# Reading a nanobody interface on a DUF4826 protein

The starting design is a 117-residue nanobody (VHH) set against a DUF4826 domain-containing protein from Alteromonadales.

Target sequence: MTEKLEPLTEEQIQNWAREQFQKANQFLAQEGVLFDSVDTEKSRYLPPLVAIWKIKALDSKVYWVLTGDLPTDFMLASVADDARSALKHFSMSWQIKAENLVQNNASNDESQTAYAKLLADRAERIYLLQERAELWK

Starting binder: QVQLAESGGGLVQPGGSLRLSCSASGGTGRIEYMGWYRQAPGKQRELVASIIIQFDDLTNYADSVKGRFTISRDNVEKRVYLEMNNLKPEDTAVYYCNALTDSSNYWGQGTQVTVSS

Here is the predicted structure of the unmutated complex.
């Protein structure tokens, strides 16, 4: 239960953040959302776990984008005032989606059930992260 | 509403290959999971392969097709493919495309694959 983790070096953190930013922009492009700028003061990242980006698109809309060892997802920035609140909204959104996947799985297909469980697990992980106040100072 | 259309089925000899394609059109929801299922006469529909797009295209395969079948997708064309190699008579079935969005579970009409000498 007790594992000692080596702290990430500054270089490792920067490389990870660059990869997450590339992932965020690639995801947005697939959704038809073209990157314009990022709000570096409002964006937060907790390497190597999650990055929460506040991104303005060329269409002038602003989004929270979540990347990490989890599904990439996004929402309109008006939903949450800061990254911590955005992470909570993503967690709640995924919990609801996982419930809907189970309810809409009339055949009780094992593959679709496994997907719902994976999503619920990741929702709980990010919920616990946003609950740890020391990470958001 | 998302509409799914399968293609690429047909008659093939044992040991042969086929490539199934599924295109998704319509709807405004993001497709987050796609899968290929099959149903042989008198049997229940079973998973063949799945891809969880939201988890960096994480794939899963039925044991009976591992090493022979490959699922892949083309995000630009919104297509998913099933490459089927070294086909066997027991692979004979109607193959269905499946897609999950935030709100709904969609199925195609199916394409027949027959493996017979």
């Amino acid at each position: 239960m007790t594992e000692k983790l080596e702290p990430l070096t500054e270089e490792q953190i920067q490389n990870w953040a660059r990869e997450q930013f590339q992932k965020a922009n690639q995801f947005l492009a697939q959704e038809g959302v073209l990157f314009d700028s990022v709000d570096t003061e409002k964006s937060r990242y907790l390497p190597p776990l999650v990055a929460i980006w506040k991104i303005k698109a060329l269409d002038s809309k602003v989004y929270w984008v979540l990347t990490g060892d989890l599904p990439t997802d996004f929402m309109l920035a008006s939903v949450a005032d800061d990254a911590r609140s955005a992470l909570k909204h993503f967690s709640m959104s995924w919990q609801i989606k996982a419930e809907n996947l189970v309810q809409n799985n009339a055949s009780n297909d094992e593959s679709q059930t496994a997907y719902a469980k994976l999503l619920a697990d990741r929702a709980e992980r990010i919920y616990l992260l946003q609950e740890r106040a020391e990470l958001w100072k | 509403q998302v509409q799914l259309a399968e293609s690429g089925g047909g008659l093939v000899q044992p040991g042969g290959s086929l490539r199934l394609s599924c295109s998704a059109s319509g709807g405004t929801g993001r497709i987050e999971y796609m899968g290929w299922y099959r149903q042989a006469p008198g049997k229940q529909r079973e998973l063949v392969a799945s891809i969880i797009i939201q988890f960096d295209d994480l794939t899963n395969y039925a044991d009976s097709v591992k090493g022979r079948f490959t699922i892949s997708r083309d995000n630009v064309e919104k297509r998913v493919y099933l490459e089927m190699n070294n086909l066997k008579p027991e692979d004979t079935a109607v193959y269905y495309c499946n897609a999950l969005t935030d709100s709904s579970n969609y199925w195609g009409q199916g394409t027949q694959v027959t493996v017979s000498s």

All structures are computer models, and every binding effect is predicted from them rather than measured. Numbering is sequential along each chain, without antibody conventions.

The binder sits against a mostly helical surface. CDR1 touches target F27, K97 and Y115, CDR2 reaches target K23 and P71, and CDR3 lies along target K97, L101 and Q112. The framework meets target D109 and S111.

Substitutions are always in the binder. Each variant is made from and compared with the reference, the best design so far, which changes only when a result says so.

## Variant 1

Binder F55 in CDR2 packs against target P71, Y115, L118 and R122, while D102 in CDR3 forms a salt bridge with target K97. What is the expected effect of F55D and D102G on binding?

Result: Binding is expected to improve, and this becomes the reference. In a shifted pose, D55 pairs with target K23 and hydrogen-bonds to T72, while the G102 backbone bonds to target N100. These polar links may outweigh the lost contacts, though neither substitution is tested alone.

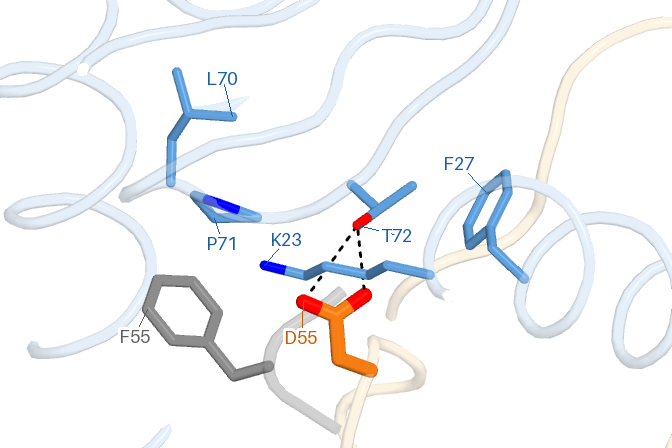
F55D near target K23, P71 and T72, with the old side chain gray, the new one orange and target residues blue. In every panel, a dashed line is a polar contact in that particular model; the text counts only contacts that most of the models share.

## Variant 2

Binder Q54 in CDR2 rests on target Y115, D55 pairs with target K23, and G102 bonds to target N100. True or false: Q54E, D55Y and G102N are predicted to favor binding.

Result: False; predicted binding falls sharply. No reliable pose emerges, so contacts cannot explain the loss.

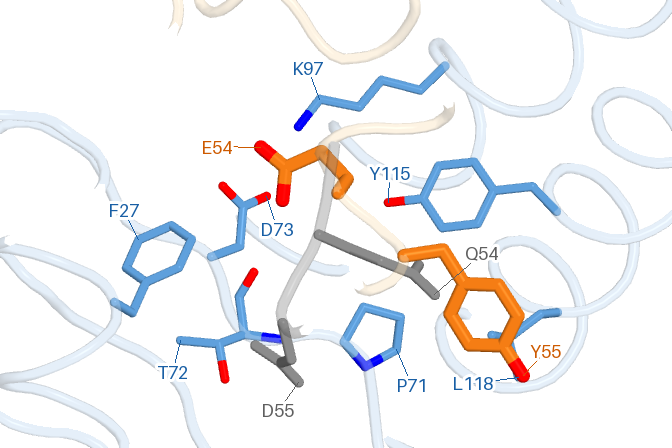
D55Y and Q54E overlaid on the reference pose near target P71, T72 and Y115.

## Variant 3

Binder Q54 touches target Y115, and D55 holds target K23 and T72. Will Q54E and D55Y alone let the modelled binder engage more strongly?

Result: No, much less strongly in the model. The pose shifts, with E54 bonding to target T72 and Y115, and Y55 to target D69 and R122. Binder Y33 loses contacts with target L101 and Q112, so the rearrangement may cost more than it gains.

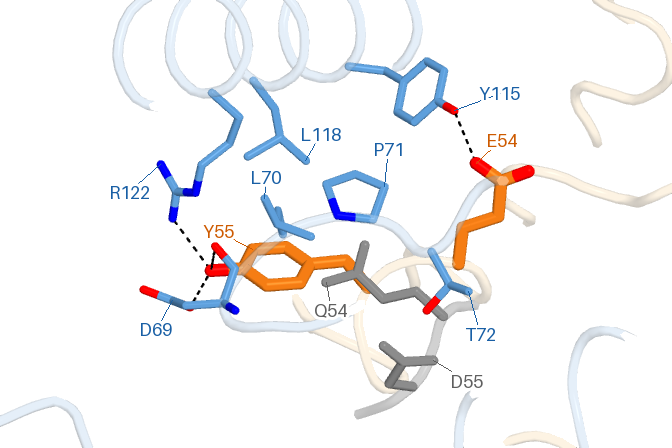
D55Y and Q54E near target D69, T72, Y115 and R122.

## Variant 4

In CDR1, R30 packs against target F27 and F74 and pairs with E31, while Y33 hydrogen-bonds to target D109 and Q112. The backbone of CDR3's S104 bonds to target N100. Which way does predicted binding move with R30P, Y33R and S104N?

Result: Downward. The pose shifts, and P30 keeps the aromatic contacts but cannot form a salt bridge. R33 bonds to target S111 and Q112, and binder N104 finds no steady partner. The lost polar links may be responsible.

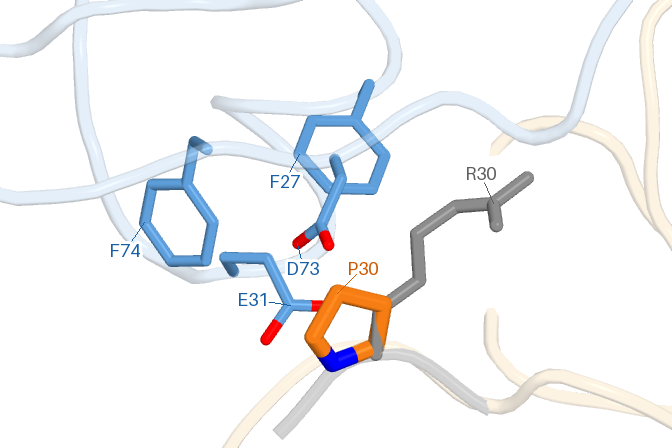
R30P near target F27, E31 and F74.

## Variant 5

Binder Q54 touches target Y115, G102 bonds to target N100, and CDR3's N105 bonds to target N104. How are Q54E, G102N and N105D expected to affect binding?

Result: They are expected to diminish it greatly. Two negative charges are added, but the placement is too uncertain to show whether they matter.

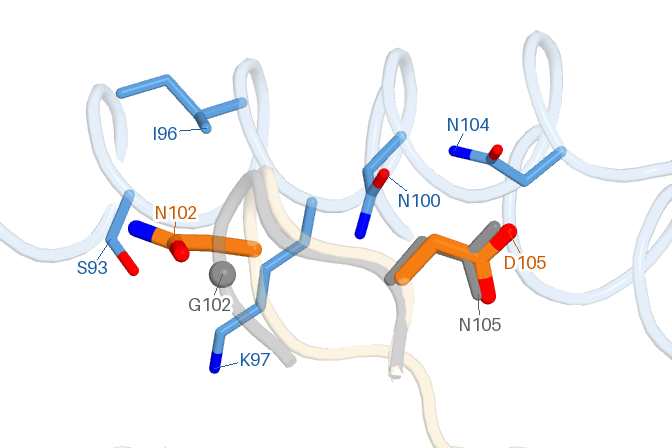
G102N and N105D overlaid on the reference pose near target K97, N100 and N104.

## Variant 6

CDR2's S50 hydrogen-bonds to target D109. In CDR3, S103 grazes target I96 and N100, and N105 bonds to target N104. True or false: S50K, S103N and N105Q should favor binding in the model.

Result: False; they strongly disfavor predicted binding, and the pose is unresolved. Lysine could complement target D109 but may be too long for this spot.

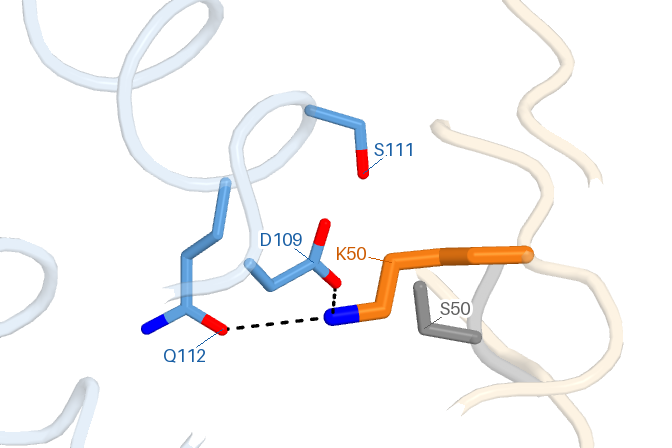
S50K near target D109, S111 and Q112.

## Variant 7

CDR1's T28 has no steady partner, Q54 touches target Y115, and D55 pairs with target K23. Are T28I, Q54E and D55Y predicted to strengthen engagement?

Result: No, predicted engagement is far weaker, with no dependable pose. Adding T28I does not rescue the pair from variant 3.

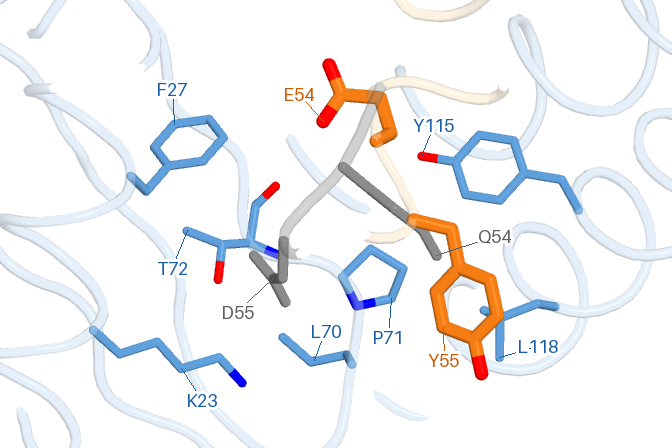
D55Y and Q54E overlaid on the reference pose near target K23, P71 and Y115.

## Variant 8

The backbones of binder G102 and S104 bond to target N100, and N105 bonds to target N104. Where do G102D, S104T and N105P take computed binding?

Result: Steeply downward. The binder adopts a different pose, with P105 against target D109 and Q112 and no steady contact from D102 or T104. Proline restricts the backbone and may help pull CDR3 away from target N100.

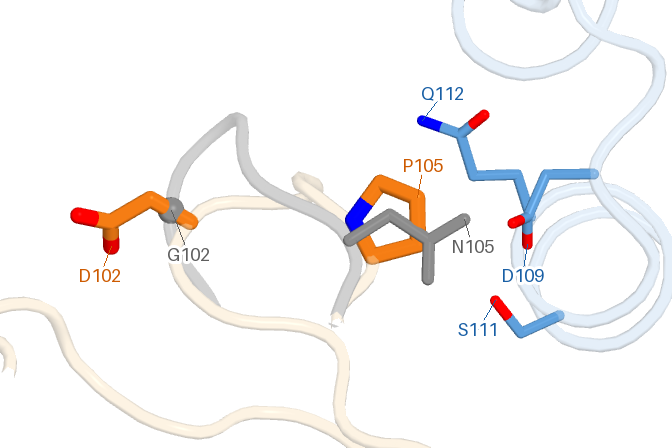
N105P and G102D with target D109, S111 and Q112.

## Variant 9

CDR1's E32 pairs with target K97 and bonds to Y115, close to the like-charged D73. CDR2's I52 packs against target S111 and Y115, and N105 bonds to target N104. What effect is expected from E32D, I52E and N105G?

Result: Much weaker binding is expected, and no pose is convincing. Aspartate may fall short of target K97, and glutamate may be a poor fit for a nonpolar contact.

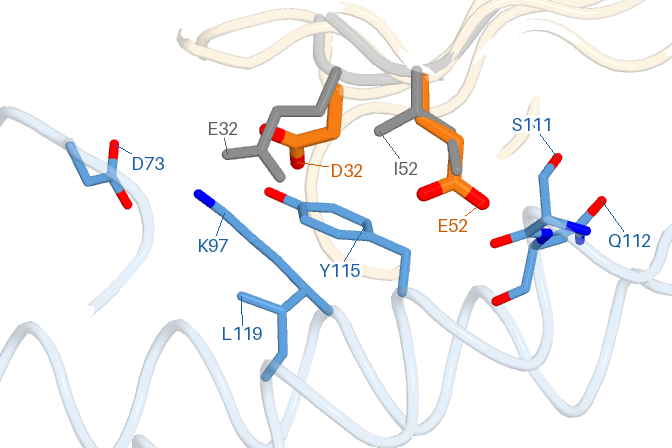
E32D and I52E overlaid on the reference pose near target D73, K97 and Y115.

## Variant 10

Binder T28 lacks a steady contact, and D55 holds target K23 and T72. True or false: T28I and D55Y favor predicted binding.

Result: False; the prediction is far poorer. I28 finds no partner, and Y55 again bonds to target D69 and R122 in a shifted pose. Binder Y33 loses its bond to target D109, suggesting that this tyrosine placement disturbs the wider interface.

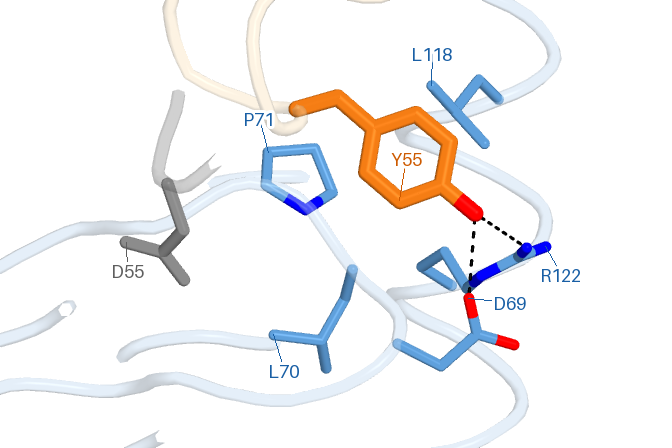
D55Y near target D69, P71 and R122.

## Variant 11

Binder D55 pairs with target K23, and G102 bonds to target N100. Will D55Y and G102N give stronger modelled engagement?

Result: No, it is modelled as much weaker. The pose shifts, Y55 settles by target D69 and R122, and N102 has no steady contact. Binder D56 takes over target K23, apparently without compensating for the other losses.

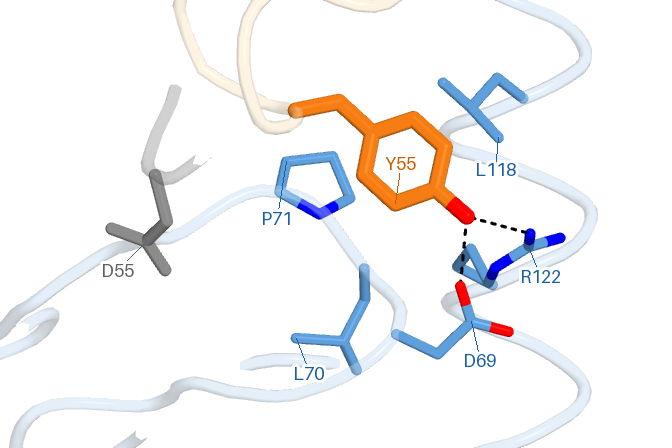
D55Y near target D69, L118 and R122.

## Variant 12

Binder D55, S104 and N105 contact target K23, N100 and N104, respectively. In which direction do D55Y, S104T and N105D move predicted binding?

Result: Far downward. The binder cannot be placed reliably, leaving the cause open.

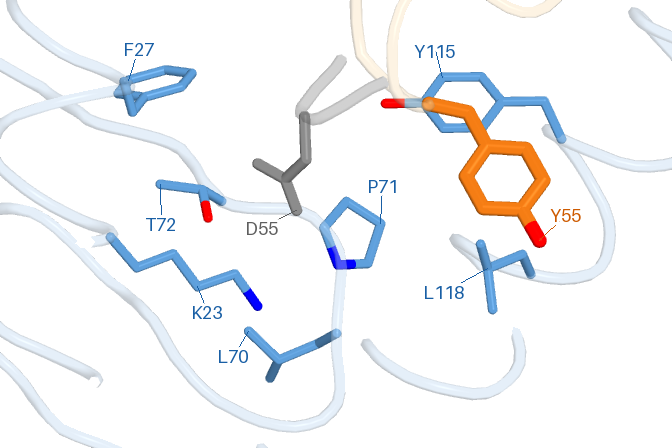
D55Y overlaid on the reference pose near target K23, P71 and T72.

## Variant 13

Binder S50 bonds to target D109, while I52 and Q54 both touch target Y115. What should S50F, I52W and Q54F do to computed binding?

Result: They are expected to reduce it sharply. No clear pose forms, perhaps because three aromatic side chains overcrowd CDR2's contact surface.

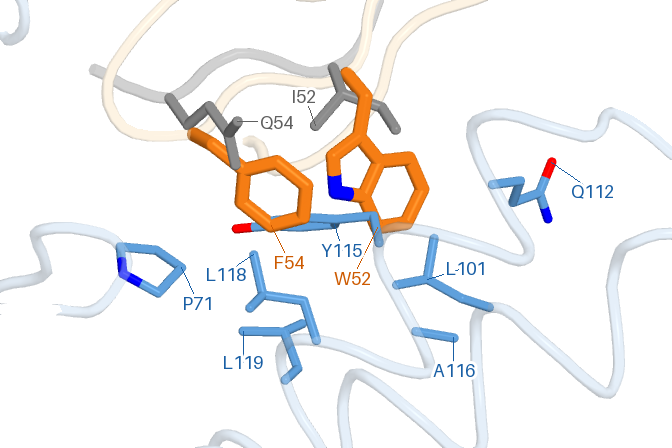
I52W and Q54F overlaid on the reference pose near target P71, Y115 and L118.

## Variant 14

Binder I52 packs against target S111 and Y115, D55 holds target K23 and T72, and G102 bonds to target N100. True or false: I52V, D55Y and G102T are predicted to favor binding.

Result: True; predicted binding improves, and this becomes the reference. V52 keeps both contacts. Y55 now packs against target K23, Q26 and F27, hydrogen-bonding to Q26 and, through the backbone, Q30. T102 packs against target I96 and K97, while binder T101 gains a backbone bond to target N100.

Tyrosine seems useful when it lies on this helix rather than beside target D69. Its companion substitutions may permit that placement, but their roles are not separated.

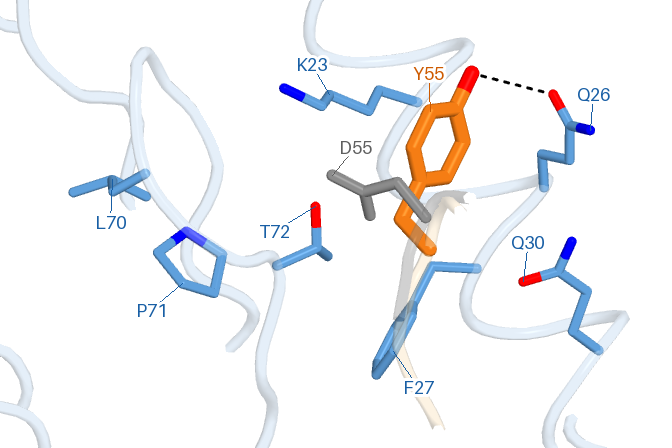
D55Y near target K23, Q26, F27 and Q30.

## Variant 15

Binder T28 has no steady partner, and V52 touches target S111 and Y115. Will T28I and V52I let the modelled binder hold more strongly?

Result: No, predicted binding weakens. I28 remains unpartnered and I52 touches the same residues, but binder Y55 loses its bond to target Q26. The larger isoleucine may nudge CDR2, although T28I could also contribute.

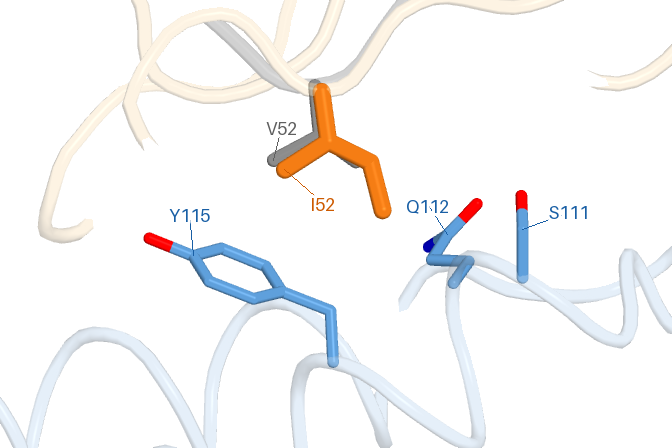
V52I near target S111, Q112 and Y115.

## Variant 16

Binder Q54 only brushes target Q30, P71 and Y115, while T102 packs against target I96 and K97. Which way does computed binding go with Q54E and T102N?

Result: Sharply downward, without a trustworthy pose. Asparagine lacks threonine's methyl group and may pack less well, but it is not the only change.

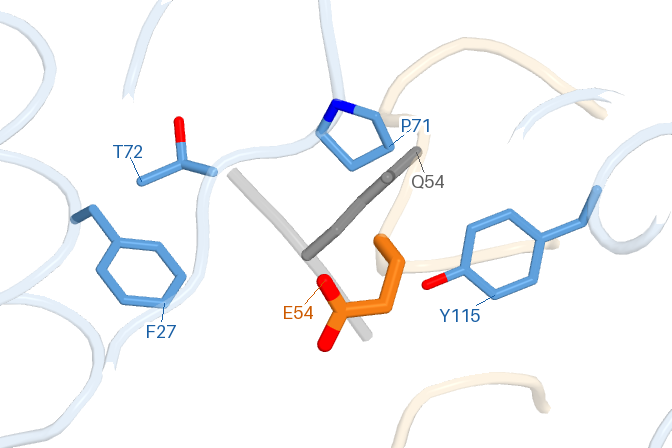
Q54E near target P71, T72 and Y115.

## Variant 17

Binder T28 lacks a steady contact, and Q54 lightly touches target Q30, P71 and Y115. What is the expected effect of T28I and Q54E?

Result: Binding is expected to diminish. E54 packs against target P71 and Y115, and I28 has no partner. These contacts do not explain the decline.

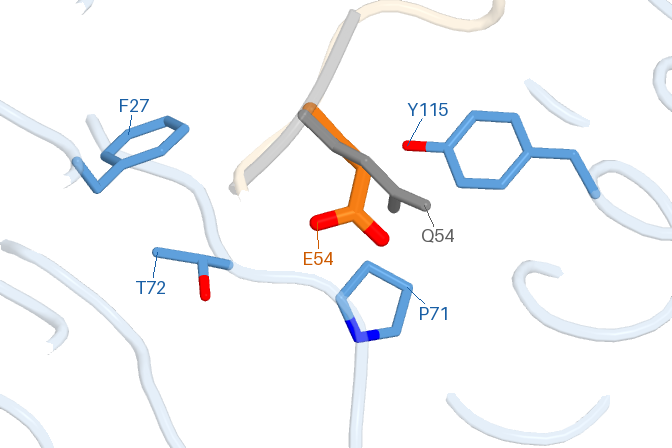
Q54E near target F27, P71 and Y115.

## Variant 18

Binder Q54 skims target Q30, P71 and Y115, and N105 bonds to target N104. True or false: Q54E and N105D favor binding in the model.

Result: False; predicted binding drops greatly, and the pose is uncertain. Both amides become acids, which may be unwelcome on a surface bearing target E31, D73 and D109.

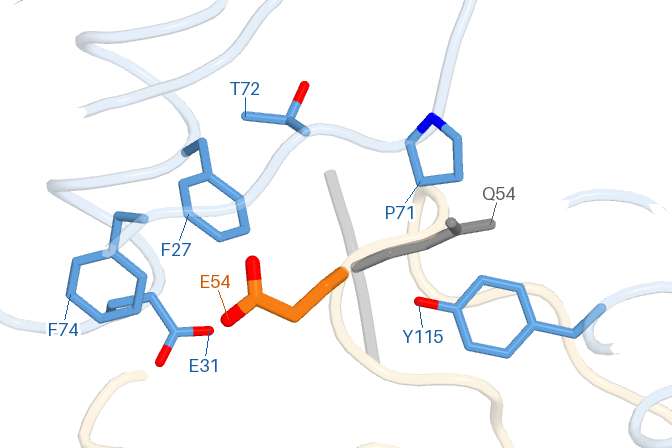
Q54E overlaid on the reference pose near target E31, P71 and Y115.

## The final design

Variant 14 is the best overall, differing from the start by I52V, F55Y and D102T. Its interface is modelled with confidence, and its predicted binding is far better than the starting design's.

Final binder: QVQLAESGGGLVQPGGSLRLSCSASGGTGRIEYMGWYRQAPGKQRELVASIVIQYDDLTNYADSVKGRFTISRDNVEKRVYLEMNNLKPEDTAVYYCNALTTSSNYWGQGTQVTVSS

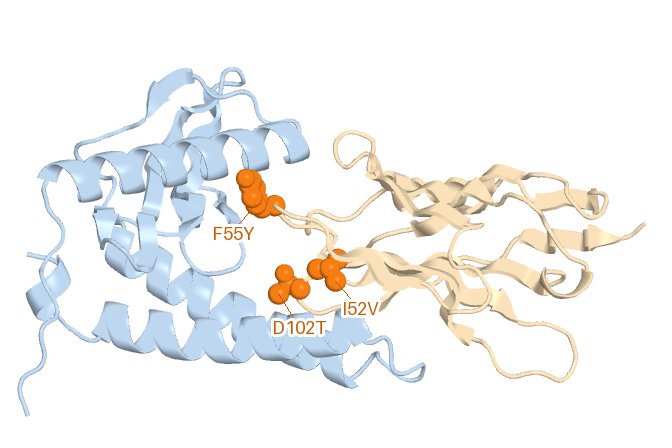
The final complex, with the target pale blue, the binder pale orange and the side chains that differ from the start as orange spheres.

## What this target wants

The predictions favor a binder that spans several patches. In CDR1, long charged side chains, R30 and E32, pair with target E31 and K97. Hydrogen-bonding groups on binder Y33, Y37, S50 and N60 meet the target's D109, S111 and Q112 patch.

In CDR2, they favor compact, nonpolar V52 against target Y115, and aromatic Y55 when it can lie along target K23, Q26 and F27. In CDR3, they favor small T102 against target I96 and K97, backbone bonds from T101 and S104 to target N100, and the neutral amide of N105 beside target N104.

The predictions discourage glutamate at binder position 54, asparagine at 102, replacing N105 and adding bulk at 50 or 52. All were tested in combinations, so individual blame is uncertain. Above all, avoid judging a substitution apart from its context: D55Y accompanies both large predicted losses and the best design.